Interviewer: The target is holo-[acyl-carrier-protein] synthase from Bacillales: MIYGIGIDIQEITQFEEILHRQQDRFLRRIFTDQELSYCSRYNSPAQHLAARWAVKEAFLKAAGTGLRGGYRLADLEVSNLPSGKPELILHGQVREDMERAGVNVYISLSHSGDYAAGQVVLWTTVSVSCPCTG

The starting design is an 81-residue minibinder: QGEPVSSSYLRFVYTAIEDLLDQGKASPAVREFFDKNAAEIAKMNREEIRALLESAAGSFSPEELKEIKRVLDELADRFAQ

Computed backbone of the complex, before any changes:
């Protein structure tokens, strides 16, 4: 059954402008070295980073953690299989919580024109009673 | 500008606050100040941030005010319109 669903849309130019004003250690609180390295290979890294940010936001919406939830954004790592297919790799506390709840994570991301989007579906085969954070 | 802020923008501000507090010697009282005010700070322009700092002056030690000022100044530079 669906445990949660989330979507997020980012305006790429606004996203890039915010990031340009940040220190490197700020980026590393959001993105893993793998994510930064992967996105830097493209002519326009900003749209790929914006899409990954959108996936992380979509995950937090699907999990119902609110804006001040305890999960670290760098623990929500978008990785690409050799085929190029993106997947979400969970680390740390979020991985433990999702494993304990028997939750599987499915993602999609895209960018077109001025926008990037991320979508997350959390799926479980177990019946759970999970109050949303509030 | 009194524009509504997106959840993404708020999360950028929260992430920056956590990072800036981790760089310094933030007391529990300073962390609580930002926990209580982060959402409003994200909506503030530079003049509103300055006014917030002034209103806090009587509530914190000189060292705590120095840390609050450091973080508020940096947030204004990174985010304020």

Where do they meet?

Designer: The binder's first helix lies across a hydrophobic patch on the target that includes I18, F26, I30, W53 and L67. Nearby are the target's acidic E57 and basic R21, R25, R29 and R68. All structures and binding effects here are computed, not measured. Each mutant is compared with the parent sequence, the best binder design up to that point.

Interviewer: Should I expect G2→L to boost binding?

Designer: No, expect no real change. This binder loop position makes no steady target contact as glycine or leucine, so the parent sequence stays.

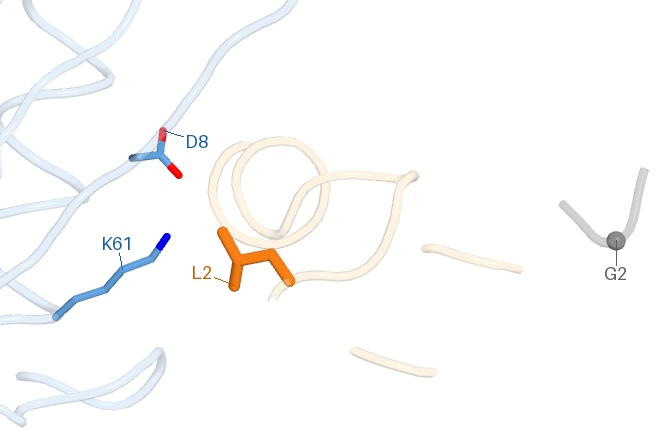
G2→L near target D8 and K61, with the old binder laid onto the new pose, the old side chain gray, the new one orange and target residues blue. Dashes in these pictures mark polar contacts in a single prediction; the text follows the consensus of the predictions, so the two can differ.

Interviewer: Describe the predicted binding consequence of R11→E.

Designer: Decline. Binder R11 lies against target W53, L60, L67 and L73, forms a salt bridge with E57 and hydrogen-bonds to the L67 backbone. The mutant cannot be placed reliably, plausibly because glutamate is shorter and repels E57. R11 stays.

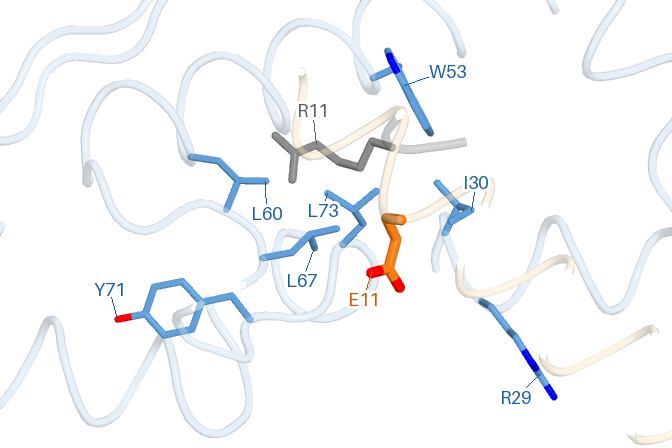
R11→E with target W53, L60, L67 and L73.

Interviewer: If R11→M, F12→Y, D35→Y and R78→K were made together, would binding suffer?

Designer: Yes, it is predicted to, and the pose is uncertain. The mutations remove the charges that pair with target E57 and R68, put a hydroxyl among the hydrophobic residues around binder F12, and shorten the side chain contacting target Q22 and Q23. Any could be responsible, and none is kept.

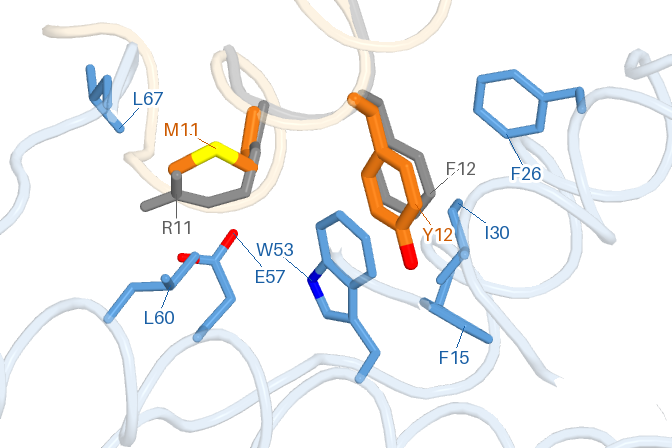
R11→M and F12→Y laid onto the earlier design's pose, with target F26, W53, E57 and L67.

Interviewer: Should I expect a boost from Y9→H?

Designer: No, expect about the same binding. Binder Y9 rests on target I18, while histidine finds no steady partner, so that contact seems dispensable. The parent sequence keeps Y9.

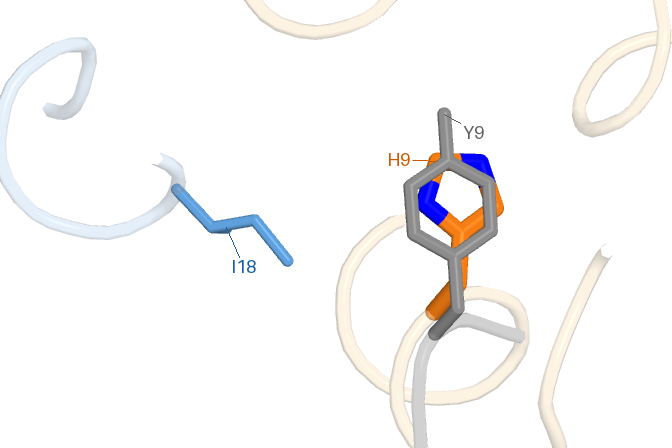
Y9→H with target I18.

Interviewer: What is predicted for F12→L with T15→V?

Designer: Improvement. Binder L12 keeps phenylalanine's contacts with target I18, F26 and W53 but gives up F15, L19 and I30. Binder V15 keeps threonine's contacts with target F26 and R29 and adds I30. Swapping a hydroxyl for a methyl probably suits this oily patch, though neither mutation can be credited alone. Both enter the parent sequence.

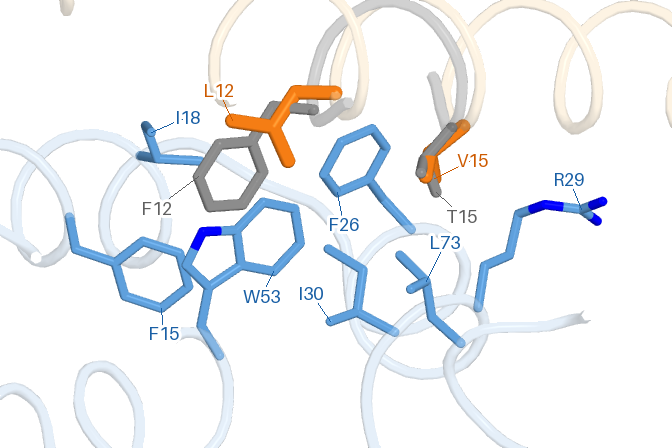
F12→L and T15→V with target I18, F26, R29, I30 and W53.

Interviewer: Would binding suffer with E74→R?

Designer: No, it should hold steady. Binder E74, in the fourth helix, has no steady target contact, and arginine only grazes target R21 and Q22. A salt bridge appears between binder D77 and target R21 without a net gain, so E74 stays.

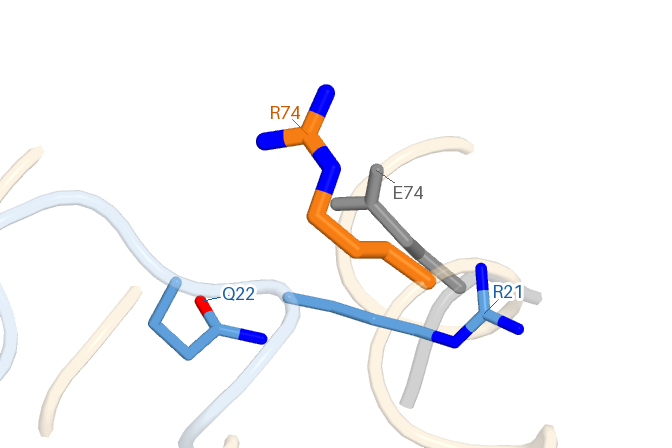
E74→R with target R21 and Q22.

Interviewer: Should I expect L12→W with D19→W to boost binding?

Designer: No, expect a decline. Binder W12 adds target F15 and I30 to leucine's contacts, but W19 gives up the salt bridge to target R25, lying against F26 and R29 instead. Binder R11 also loses target L73. The lost charge pair or crowding could outweigh the extra packing. Neither mutation is kept.

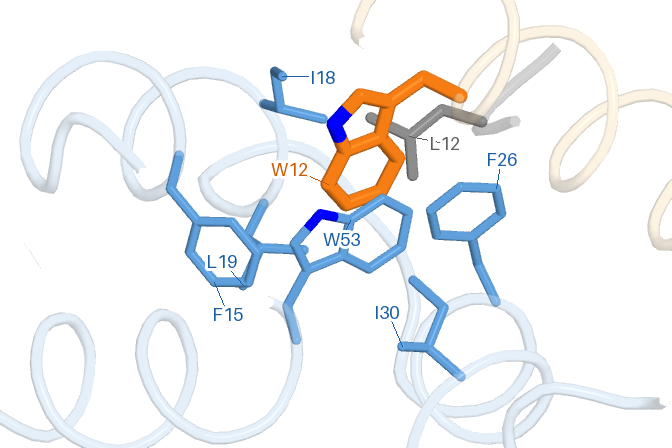
L12→W with target F15, I18, F26, I30 and W53.

Interviewer: A verdict on the predicted effect of G2→L on the current parent sequence?

Designer: None. Neither residue holds a steady target contact, and small shifts around target R29 bring no net benefit. G2 stays.

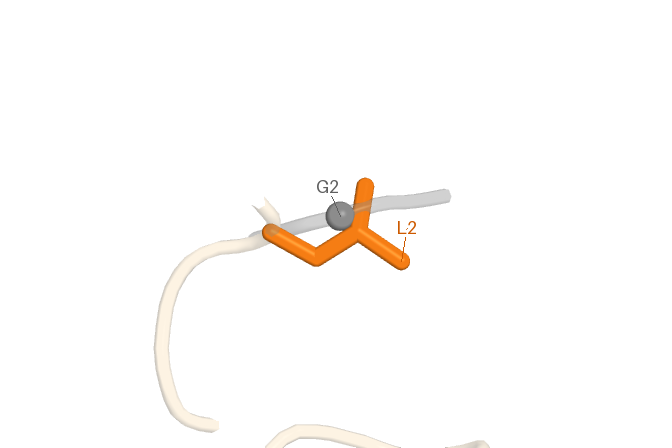
G2→L, with no target residue close enough to draw.

Interviewer: If A80→P were made, would binding suffer?

Designer: No, it is predicted to stay about level. Neither alanine nor proline steadily contacts the target from this spot in the binder's tail, and the parent sequence is unchanged.

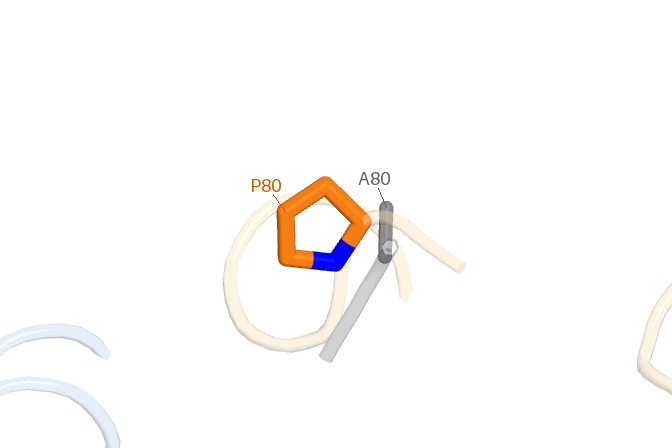
A80→P, with no target residue near enough to show.

Interviewer: Should I expect a boost from L10→G, D19→I, L75→V and F79→D together?

Designer: No, expect a steep decline, with no trustworthy pose. In the parent sequence, binder L10 covers target L67, D19 pairs with target R25, L75 brushes target Q22, and F79 lies on target Q14 and I18. The mutant strips away hydrophobic surface and a salt bridge, and glycine may loosen the first helix. Those effects cannot be separated, and all four mutations are dropped.

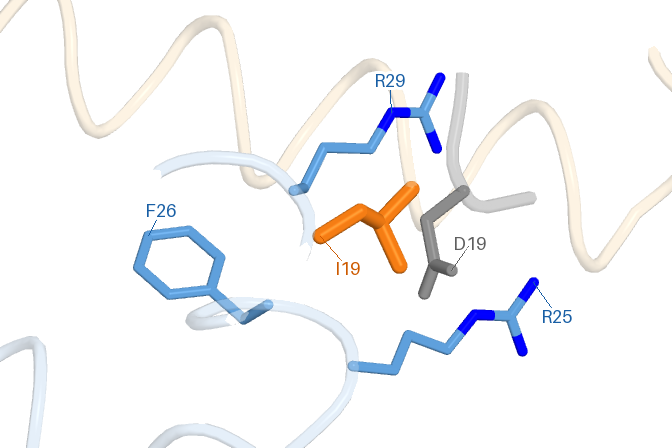
D19→I with target R25, F26 and R29.

Interviewer: Describe the predicted consequence of K25→G.

Designer: Improvement. Neither residue steadily contacts the target, so direct contacts don't explain it. Glycine may ease the binder's turn after the first helix. Binder Y9, L12 and A16 gain packing on target I18, F15 and F26 respectively, while binder R78 loses some. G25 joins the parent sequence.

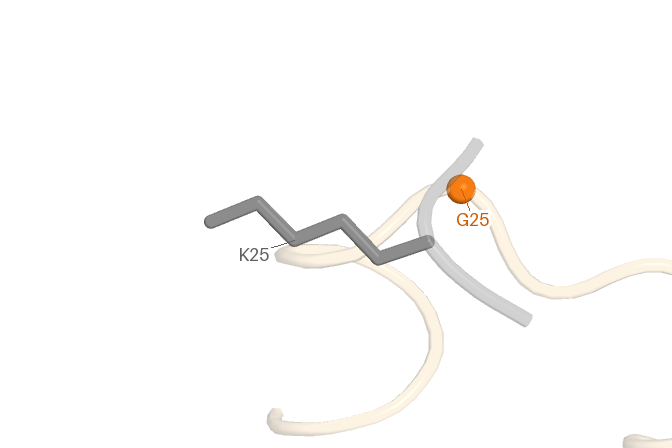
K25→G, with the old binder laid onto the new pose and no target residue close enough to draw.

Interviewer: Would V15→Y make binding suffer?

Designer: Yes, the predicted loss is large. Binder V15 sits against target F26, R29 and I30. Tyrosine reaches target L73 and hydrogen-bonds to its backbone but leaves F26, and binder L12 loses target F15. The ring is probably too big to let the helix seat closely. V15 stays.

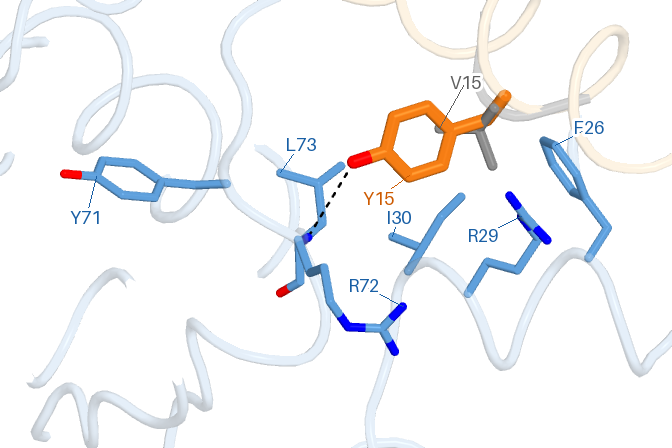
V15→Y with target F26, R29, I30 and L73.

Interviewer: Should I expect A16→S with E18→Q to boost binding?

Designer: No, a decline is likely. Binder S16 still touches target F26, though it brings a polar group to an aromatic surface. Binder Q18, lacking glutamate's charge, loses the salt bridge and only skims target R29. Either change could cost binding, and neither is kept.

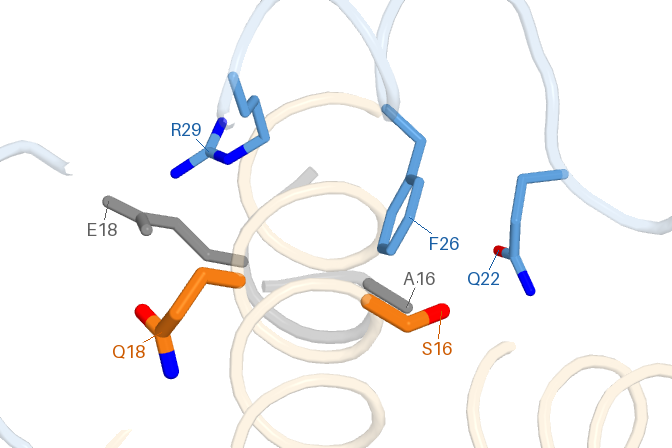
A16→S and E18→Q with target Q22, F26 and R29.

Interviewer: What does F79→L do to predicted binding?

Designer: Decline. Binder F79 rests on target I18, whereas leucine makes only glancing contact with I18, R21 and Q22. The larger ring seems to bridge the gap better, so it stays.

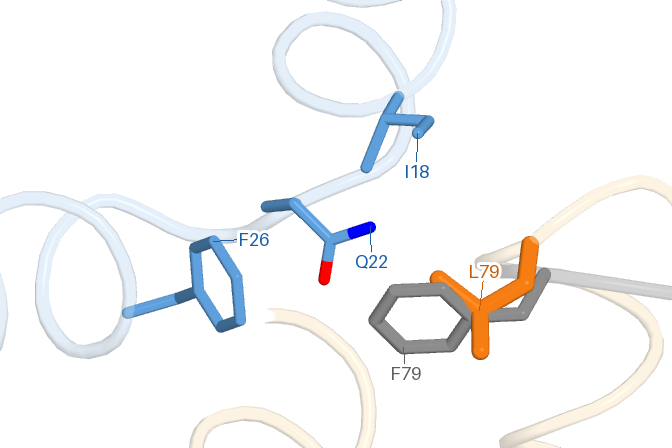
F79→L with target I18, Q22 and F26.

Interviewer: If L10→M and E18→K were made, would binding suffer?

Designer: Yes, it is expected to. Methionine largely loses leucine's packing on target L67, and lysine puts a positive charge by target R29 in place of a salt bridge. Binder V15 also loses target I30. Both mutants that remove E18 fare worse, suggesting its charge helps, but each carries another mutation. The parent sequence stands.

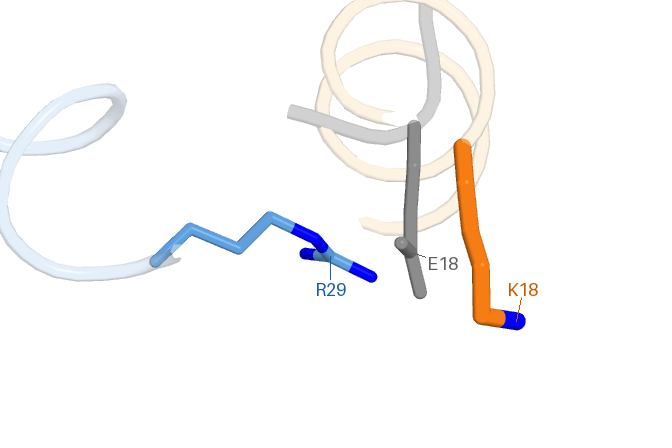
E18→K with target R29.

Interviewer: Should I expect A80→P to boost binding now that the parent sequence has G25?

Designer: Yes, a boost is likely. Here binder A80 just brushes target R21, and proline settles against it, although binder R78 loses a hydrogen bond to target Q22. Proline made no difference earlier, when position 80 had no steady contact, so its value may depend on how the tail sits. P80 is carried forward.

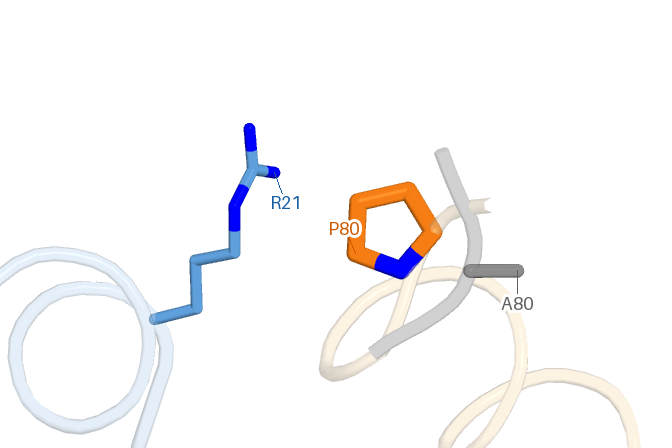
A80→P with target R21.

Interviewer: Give me a verdict on the predicted effect of R78→A.

Designer: Decline. Binder R78 stretches along target Q22 and Q23, hydrogen-bonding to the latter. Alanine touches only target R21, which binder P80 loses, and binder L12 slips off target I18 and F26. The arginine may help position the whole binder, and it stays.

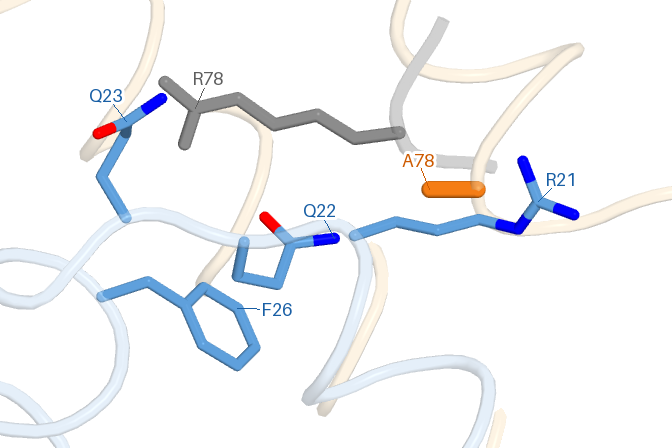
R78→A with target R21, Q22, Q23 and F26.

Interviewer: Would binding suffer with S7→E, A38→I, E48→Q and I49→M together?

Designer: No, it is predicted to improve. Binder I38 reaches from the second helix to target L67, where alanine had no steady contact, and binder D35 gains a backbone hydrogen bond with target R68. Like serine, binder E7 only grazes target E57, and positions 48 and 49 stay out of contact. The new hydrophobic packing is a plausible cause, but it isn't isolated. All four enter the parent sequence.

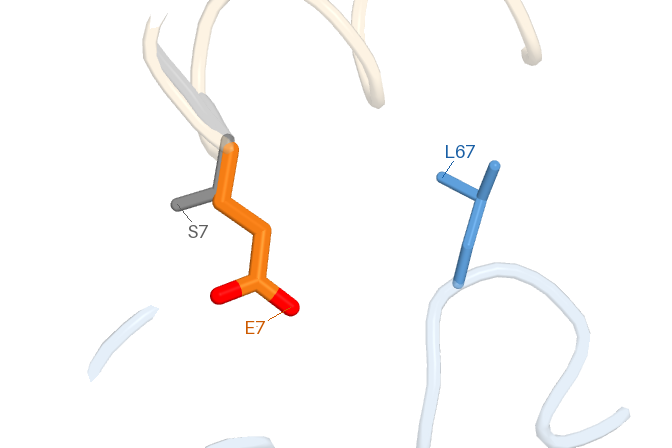
S7→E with target L67.

Interviewer: Should I expect D22→Y to boost binding?

Designer: No, expect a decline. Binder D22 forms a salt bridge with target R29, which tyrosine hardly reaches, and binder R78 loses its hydrogen bond to target Q23. Charge appears more useful than bulk here, so D22 stays.

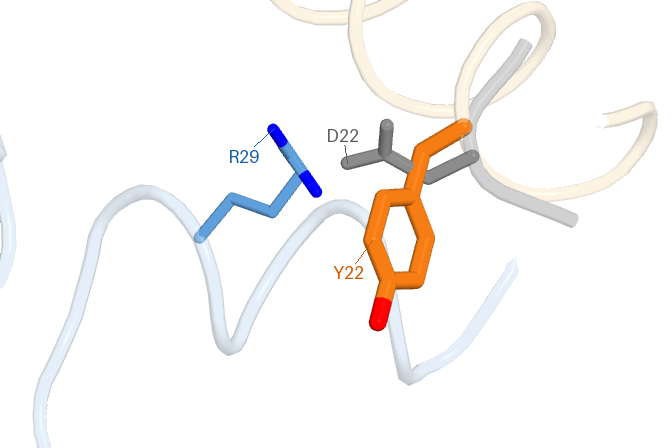
D22→Y with target R29.

Interviewer: Which design comes out best overall?

Designer: The one carrying S7→E, F12→L, T15→V, K25→G, A38→I, E48→Q, I49→M and A80→P. It is predicted to bind far better than the starting design, with a confidently modelled interface.

Its sequence is: QGEPVSESYLRLVYVAIEDLLDQGGASPAVREFFDKNIAEIAKMNREQMRALLESAAGSFSPEELKEIKRVLDELADRFPQ

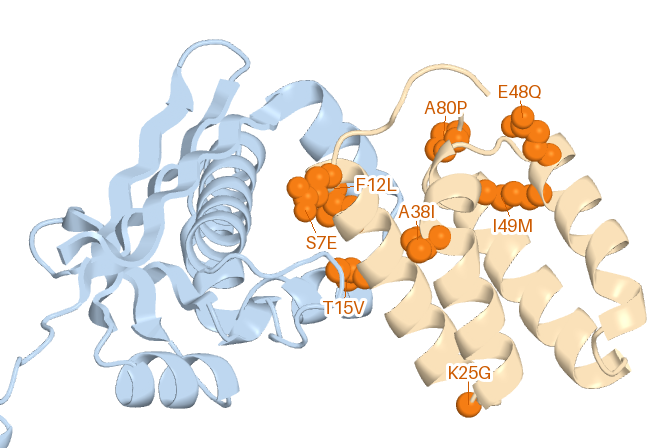
The whole final complex, with the target pale blue, the binder pale orange and side chains that differ from the start as orange spheres.

Interviewer: What does this target want from a binder?

Designer: The predictions favor a first helix with arginine at 11, lying across target W53 and L67 and pairing with E57. Beside it they favor modest hydrophobic side chains, L12, V15 and A16, on the patch around target F26. Binder L10, Y14 and I38 cover target L67.

At the rim, they favor acids facing the target's arginines: binder D19 for R25 and R29, D22 for R29, and D35 for R68. Binder E18 also seems worth keeping, though its salt bridge is absent from the final model. Near the tail, they favor binder R78 along target Q22 and Q23, an aromatic F79 on target I18, and P80 on target R21, together with glycine at binder position 25.

They disfavor an acid at 11, a bulky ring at 15, smaller side chains at 78 or 79, and giving up the acids that face target R25 and R29. An added contact is no guarantee of better predicted binding, especially when existing packing or a charge pair is lost.